# Shaping a minibinder to a DUF721 protein

A binder for this site on a DUF721 domain-containing protein from Bacteroidales had to cover a helical strip of leucine, isoleucine and aromatic side chains while accommodating the charged residues around it. The starting design was an 81-residue minibinder with three helices. All structures and changes in binding described here were computed, and none was measured.

Target sequence: MVRKSNTLSLGEAIKEFLDQYKHKDKINEAVIISSWSAVMGPNITKLTNDVYFKNGKLIVQLKSPTLRQELLMQRSKITEALNKHLGSNRIKGIVLR

Starting binder: HKLVTREEGKEMVMSILNELAEEDSGLYDAEEKERLVRRYYRRMRDMLRALPFEPDLREEYLREVREAKEELLRYIKEAAQ

Computed backbone of the complex, before any changes:
């Protein structure tokens, strides 16, 4: 098994570092997005069209206007539950669409 | 007397970059990430200026580190939008 550490220039080592940094960031984003289904359960997940994470907010598109209204009343509770599941305070809030 | 070699300087810079990545694991908003990147950049820059490098090698490494900072900051800003 050939390791490349002694043959890489600093520029090449930095490029590899930057690629890994960006990849890890995408994995972390995916973990945050997956917290929706993990916390809210299968019934709400079935009524969810899309989940994405932008600028500290989890953006959730729901199939049901009635569900959206019910969850709007519980946004801070849901945010707390998601962050508890993640073990961090990374989600600043949720946007229900 | 002994100048820092190309490999020694690379290892020192990469050690600092790896510390940045480890510290960033608990910070997720863009402003905190940018502040962290700038702090680690200054640490790398100051180290490169203080250690006994050949002048051409020092300038090369300062350029690489500055460009790395700029790319990271650009990425962080773009990812936050």
């Amino acid at each position: 098994m050939v390791r490349k550490s002694n043959t890489l220039s600093l520029g090449e080592a930095i490029k590899e570092f930057l690629d890994q940094y960006k990849h890890k960031d995408k994995i972390n984003e995916a973990v945050i997005i997956s917290s929706w289904s993990a916390v809210m359960g299968p019934n709400i997940t079935k009524l969810t069209n899309d989940v994405y994470f932008k600028n500290g907010k989890l953006i959730v598109q729901l199939k049901s206007p009635t569900l959206r209204q019910e969850l709007l009343m519980q946004r801070s509770k849901i945010t707390e539950a998601l962050n508890k599941h993640l073990g961090s305070n990374r989600i600043k809030g949720i946007v229900l669409r | 007397h002994k100048l820092v070699t190309r490999e020694e300087g690379k290892e020192m810079v990469m050690s600092i970059l790896n510390e940045l990545a480890e510290e960033d694991s608990g910070l997720y908003d863009a402003e905190e990430k940018e502040r962290l990147v700038r702090r680690y950049y200054r640490r790398m820059r100051d180290m490169l200026r203080a250690l006994p490098f050949e002048p051409d090698l020092r300038e090369e490494y300062l350029r690489e580190v500055r460009e790395a900072k700029e790319e990271l900051l650009r990425y962080i800003k773009e990812a936050a939008q």

Binder helices 1 and 3 lay against the target's L10, I14, F17, L18 and Y21, while the loop after helix 1 approached target R90 and K92. Each variant was made from, and compared with, the best design so far.

## Helix 1 and the adjoining loop

The first variant, M14L/A21M/Y28V, was predicted to bind better. Binder L14 retained contact with target L10 and A13 but gave up F17. The longer M21 lay against target F17, Q20, Y21 and K24, where alanine had touched F17 and made a backbone hydrogen bond to K24. Binder V28 reached target F53 and G56 as well as R90, the tyrosine's partner. Broader nonpolar contact probably helped, although no change could be credited alone. All three were carried forward.

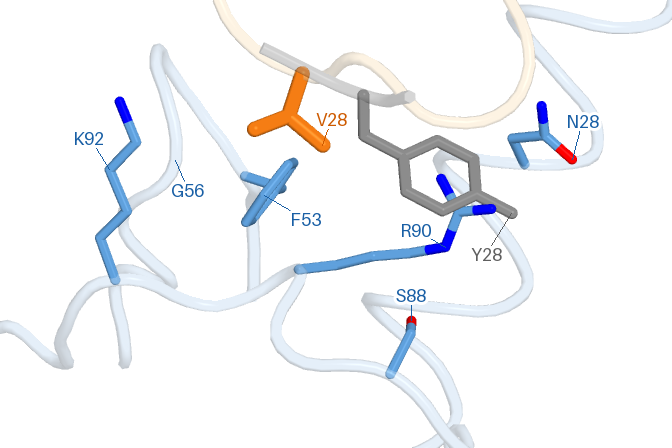
Y28V near target F53, G56 and R90, with the old side chain gray, the new one orange and target residues blue. In every panel, a dashed line is a polar contact in that particular model; the text follows the consensus of the predictions, so the two can differ.

S25Q left predicted affinity about the same and was not kept. Both residues hydrogen-bonded to target R90 through the binder's backbone, which may explain why the side chain mattered little.

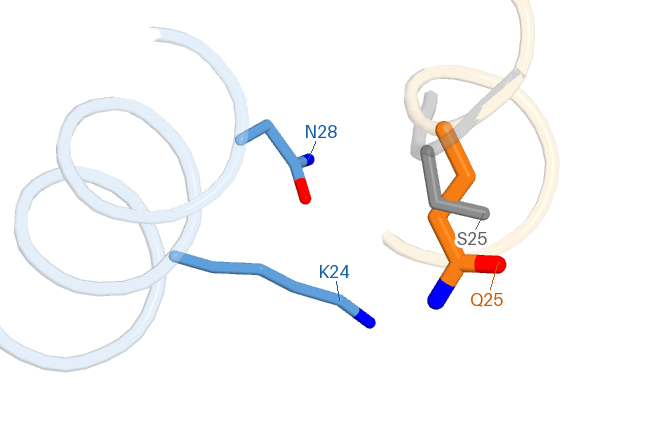
S25Q beside target K24 and N28.

L20F was predicted to be tolerated, without a gain, so leucine stayed. The ring added target Y21 to the existing F17 contact, but the salt bridge between binder K33 and target D25 disappeared, possibly offsetting any benefit.

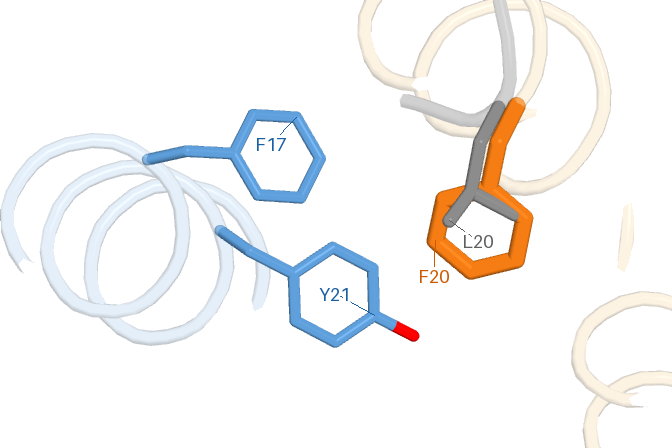
L20F with target F17 and Y21.

With V28I, predicted affinity fell. Valine had nestled against target F53, G56 and R90, whereas isoleucine only grazed R90. Binder A79 and Q81 also lost their backbone hydrogen bonds to target K54. The space seemed too tight for even one more carbon, and valine was retained.

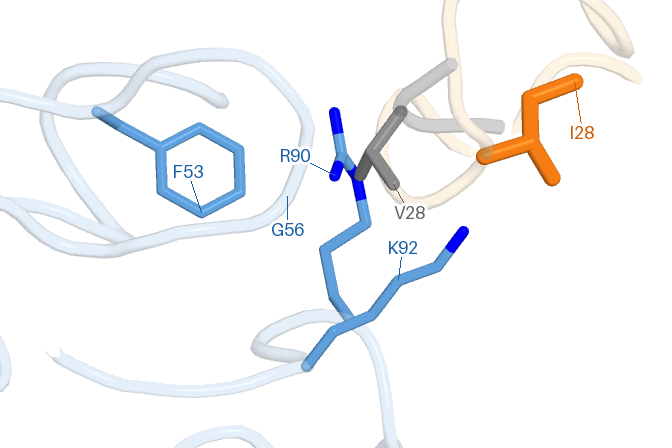
V28I among target F53, G56, R90 and K92.

## Across the helical face

V65I was predicted to be neutral and was set aside. In binder helix 3, either residue merely brushed target I14, so the added carbon apparently buried little new surface.

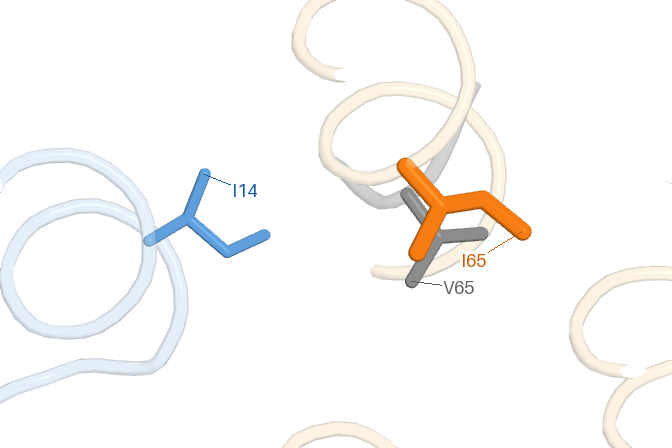
V65I opposite target I14.

L20P/A30E/L72K was predicted to destabilize the complex greatly and was discarded. Binder position 20 lost target F17, and neighboring M21 lost F17, Q20 and Y21, plausibly because proline distorted helix 1. Binder K72 still lay against target L18 and Y21, but brought a charge to a largely nonpolar patch. Binder E30, like the alanine before it, only skimmed target N55. The harm could not be assigned to one change.

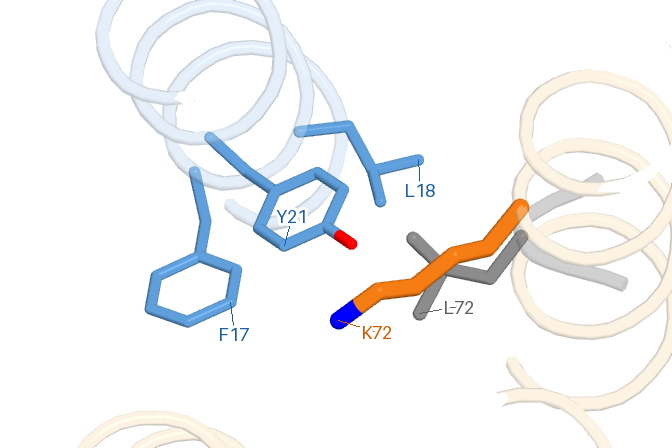
L72K with target F17, L18 and Y21.

D24G/K33Y/E60L was also predicted to be severely damaging and was dropped. No reliable binding arrangement emerged, so its contacts could not be read. Previously, binder D24 had touched and hydrogen-bonded to target Y21, binder K33 had paired with target D25, and binder E60 had lacked a consistent partner. Losing the salt bridge or loosening helix 1 with glycine might have contributed.

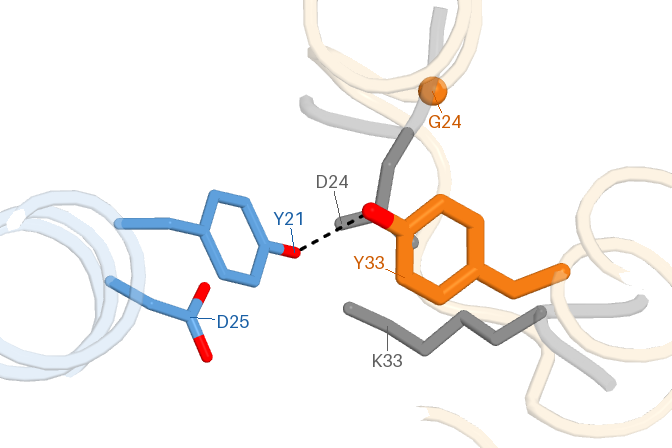
K33Y and D24G near target Y21 and D25.

V13A was predicted to bind worse, so valine remained. Alanine still touched target L10, but its lone methyl group presumably covered that leucine less well. The backbone hydrogen bond from binder A79 to target K54 was also lost.

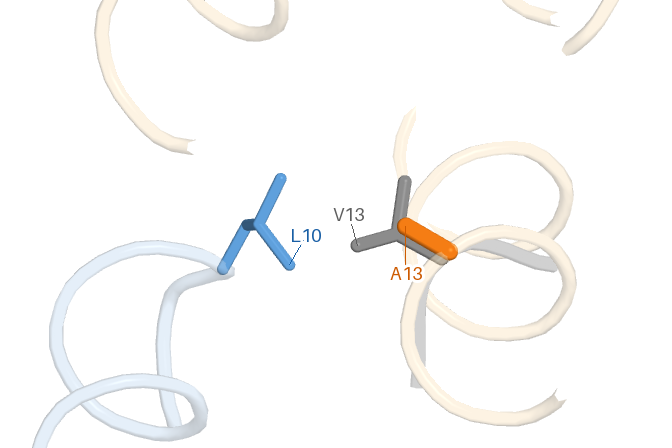
V13A against target L10.

## The polar rim and its neighbors

Predicted affinity fell sharply with A30T, which could not be placed on the target with confidence and was rejected. Alanine, in binder helix 2, had only grazed target N55, so the contacts did not explain so large an effect. A branched side chain may have crowded the site or unsettled the helix.

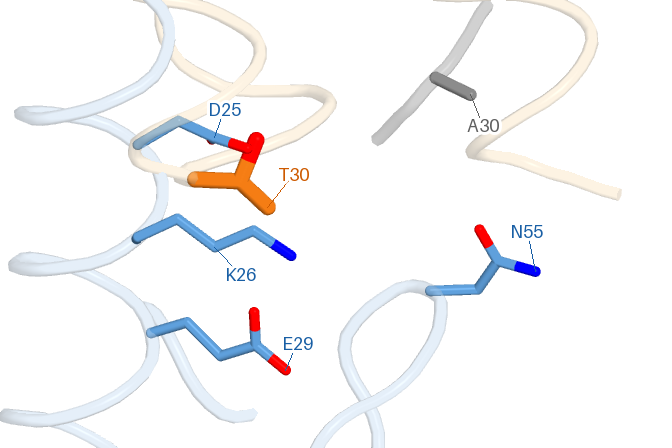
A30T laid onto the earlier design's pose, with target D25, K26, E29 and N55.

E71T was predicted to destabilize the complex and was not adopted. Glutamate had rested on target L18 and formed a salt bridge with target K22, while threonine reached only L18. Binder Y75 lost its hydrogen bond to target D25, and binder D24 now sat near that same negative charge. The shorter side chain seemed to leave this edge poorly supported.

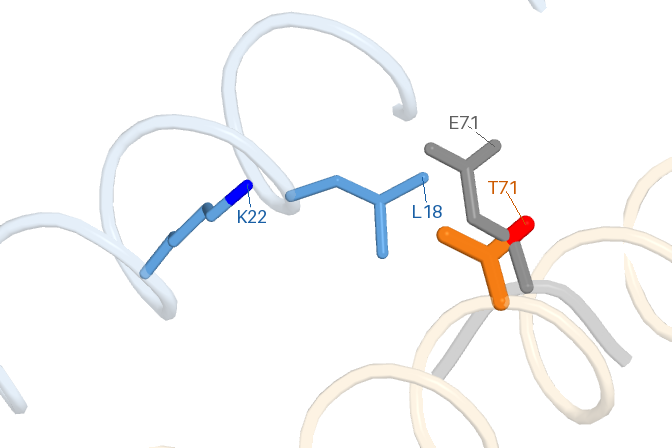
E71T beside target L18 and K22.

D24S was predicted to be advantageous and joined the best design so far. Serine gave up the aspartate's hydrogen bond to target Y21 and scarcely met the ring. Elsewhere, the backbone of binder L27 gained a hydrogen bond to target N28, while binder A68 lost target I14. These contacts offered no clear explanation, but removing a negative charge near target D25 may have helped.

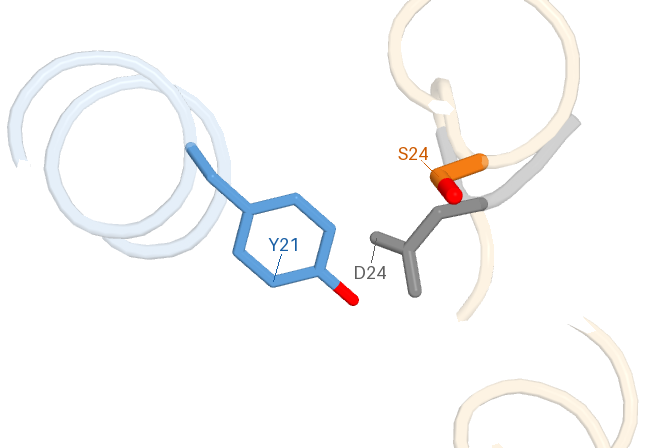
D24S next to target Y21.

Predicted affinity rose again with D29E, which was carried forward. Aspartate had no consistent partner in the preceding design, whereas the longer glutamate lightly touched target N55, G56 and K92. Binder V28 gained contact with target K92 and a hydrogen bond between its backbone and that of target G56, and the backbone of binder S25 bonded to target R90. The benefit probably came from a better-seated loop, despite a lost bond between binder L27 and target N28.

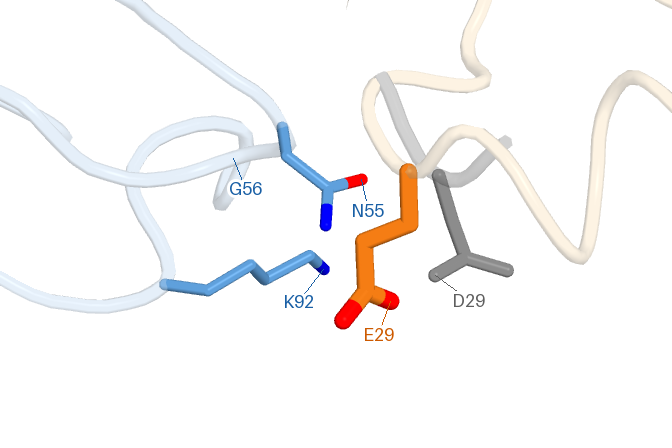
D29E with target N55, G56 and K92.

## Helix 3 and the contacts flanking it

E22M/E64Q/V65I made no appreciable difference to predicted binding and was not kept. Binder position 22 lost its faint contact with target M1. Binder Q64 traded the glutamate's firmer contact with target L10 for glancing ones with L10, G11 and I14, and binder I65 again just brushed I14. These positions appeared peripheral, although opposing effects could have canceled.

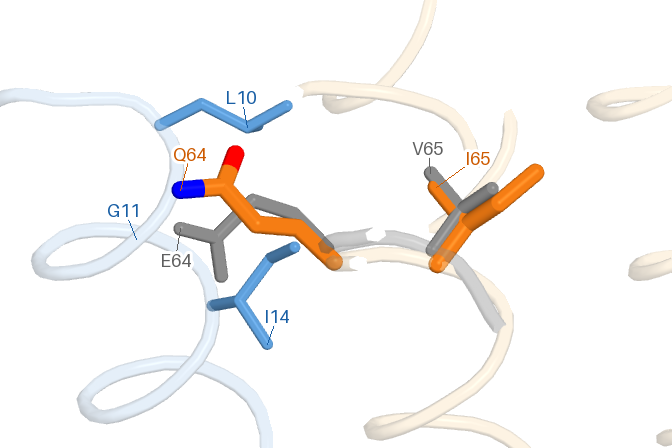
E64Q and V65I near target L10, G11 and I14.

V28Y, which restored the starting residue, was predicted to bind far worse. Tyrosine lay against target N89, R90 and K92, abandoning F53 and G56 along with the backbone hydrogen bond to G56. As with isoleucine, the larger side chain apparently could not enter the space that valine occupied. This isolated the predicted value of valine, which stayed.

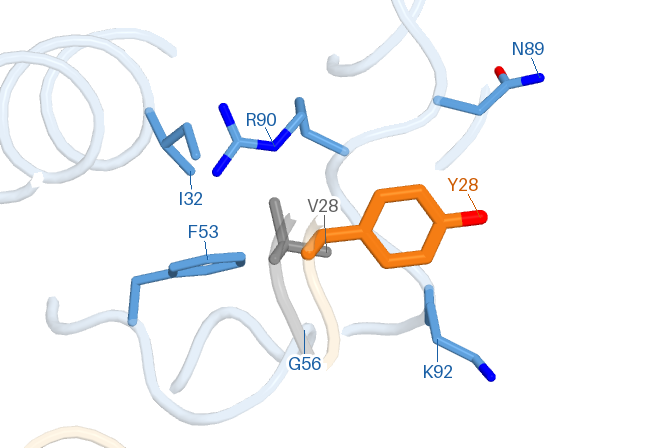
V28Y with target F53, G56, N89, R90 and K92.

E71W was predicted to be tolerated but offered no advantage, so glutamate remained. Tryptophan could not form the salt bridge, yet it lay against both target L18 and K22. Taken with the threonine variant, this suggested that reaching K22 mattered, whether through charge pairing or through a ring resting on the lysine.

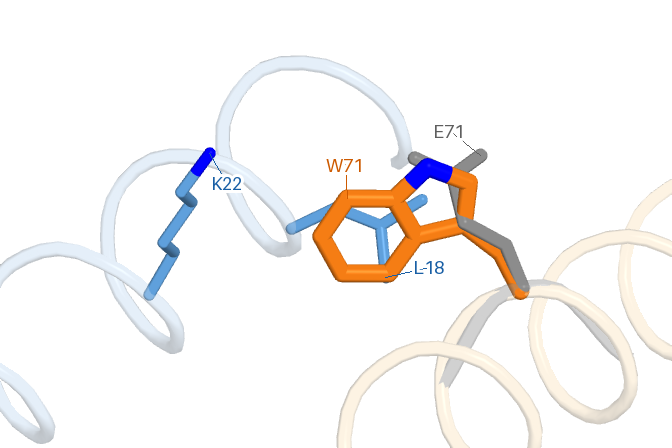
E71W against target L18 and K22.

E22D/L72I/Y75R was predicted to be highly damaging and was discarded. The binder shifted on the target. Its I72 kept target L18 but lost Y21, and its D22 grazed target Y21 instead of M1. Binder Y75 had lain along target Y21, K22 and D25 and hydrogen-bonded to D25, whereas arginine paired with target D19 and bonded to the backbone of L18. These polar contacts apparently could not replace the lost packing around Y21, though the changes were not separated.

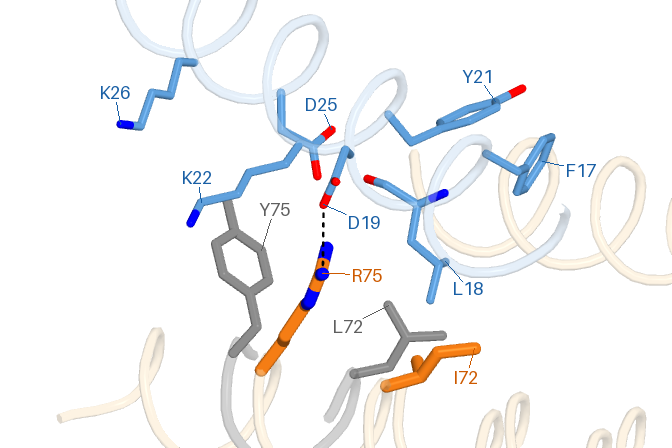
Y75R and L72I with target L18, D19, Y21, K22 and D25.

## The assembled interface

The best design overall combined M14L/A21M/D24S/Y28V/D29E. It was predicted to bind far better than the starting design, and its interface was modelled with confidence.

Final binder: HKLVTREEGKEMVLSILNELMEESSGLVEAEEKERLVRRYYRRMRDMLRALPFEPDLREEYLREVREAKEELLRYIKEAAQ

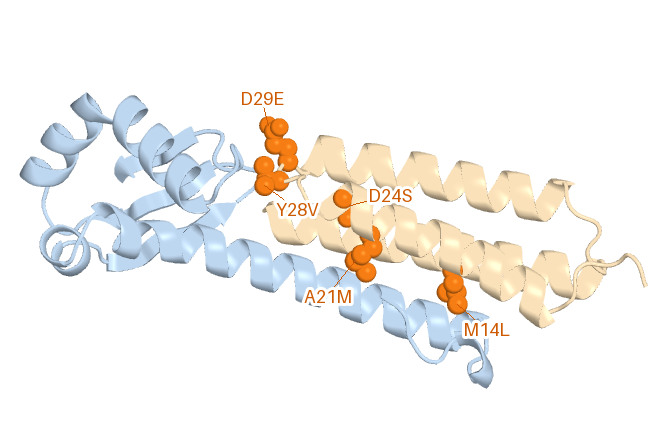
The final complex, with the target pale blue, the binder pale orange and side chains that differ from the start as orange spheres.

## What this target asks of a binder

The predictions favored nonpolar cover along the target's helical strip. Binder V13 and Y61 met target L10, binder L17, L20 and M21 gathered around target F17, and binder L72 and Y75 covered target Y21. Only some of these were changed individually: position 13 preferred valine to alanine, and position 20 accepted leucine or phenylalanine.

In the loop, the predictions favored a compact valine at binder position 28, close to target F53 and G56, followed by glutamate at 29. At the rim, they favored serine over aspartate at binder position 24, alanine at 30, and a side chain at 71 long enough to reach target K22. Binder K33 and Y75 supplied polar partners for target D25, although neither was changed alone.

The clearest things to avoid, according to the predictions, were larger residues at binder position 28, threonine at 30, and shorter side chains at 13 or 71. Proline or glycine in helix 1 and positive charges at 72 or 75 also warranted caution, but appeared only alongside other changes.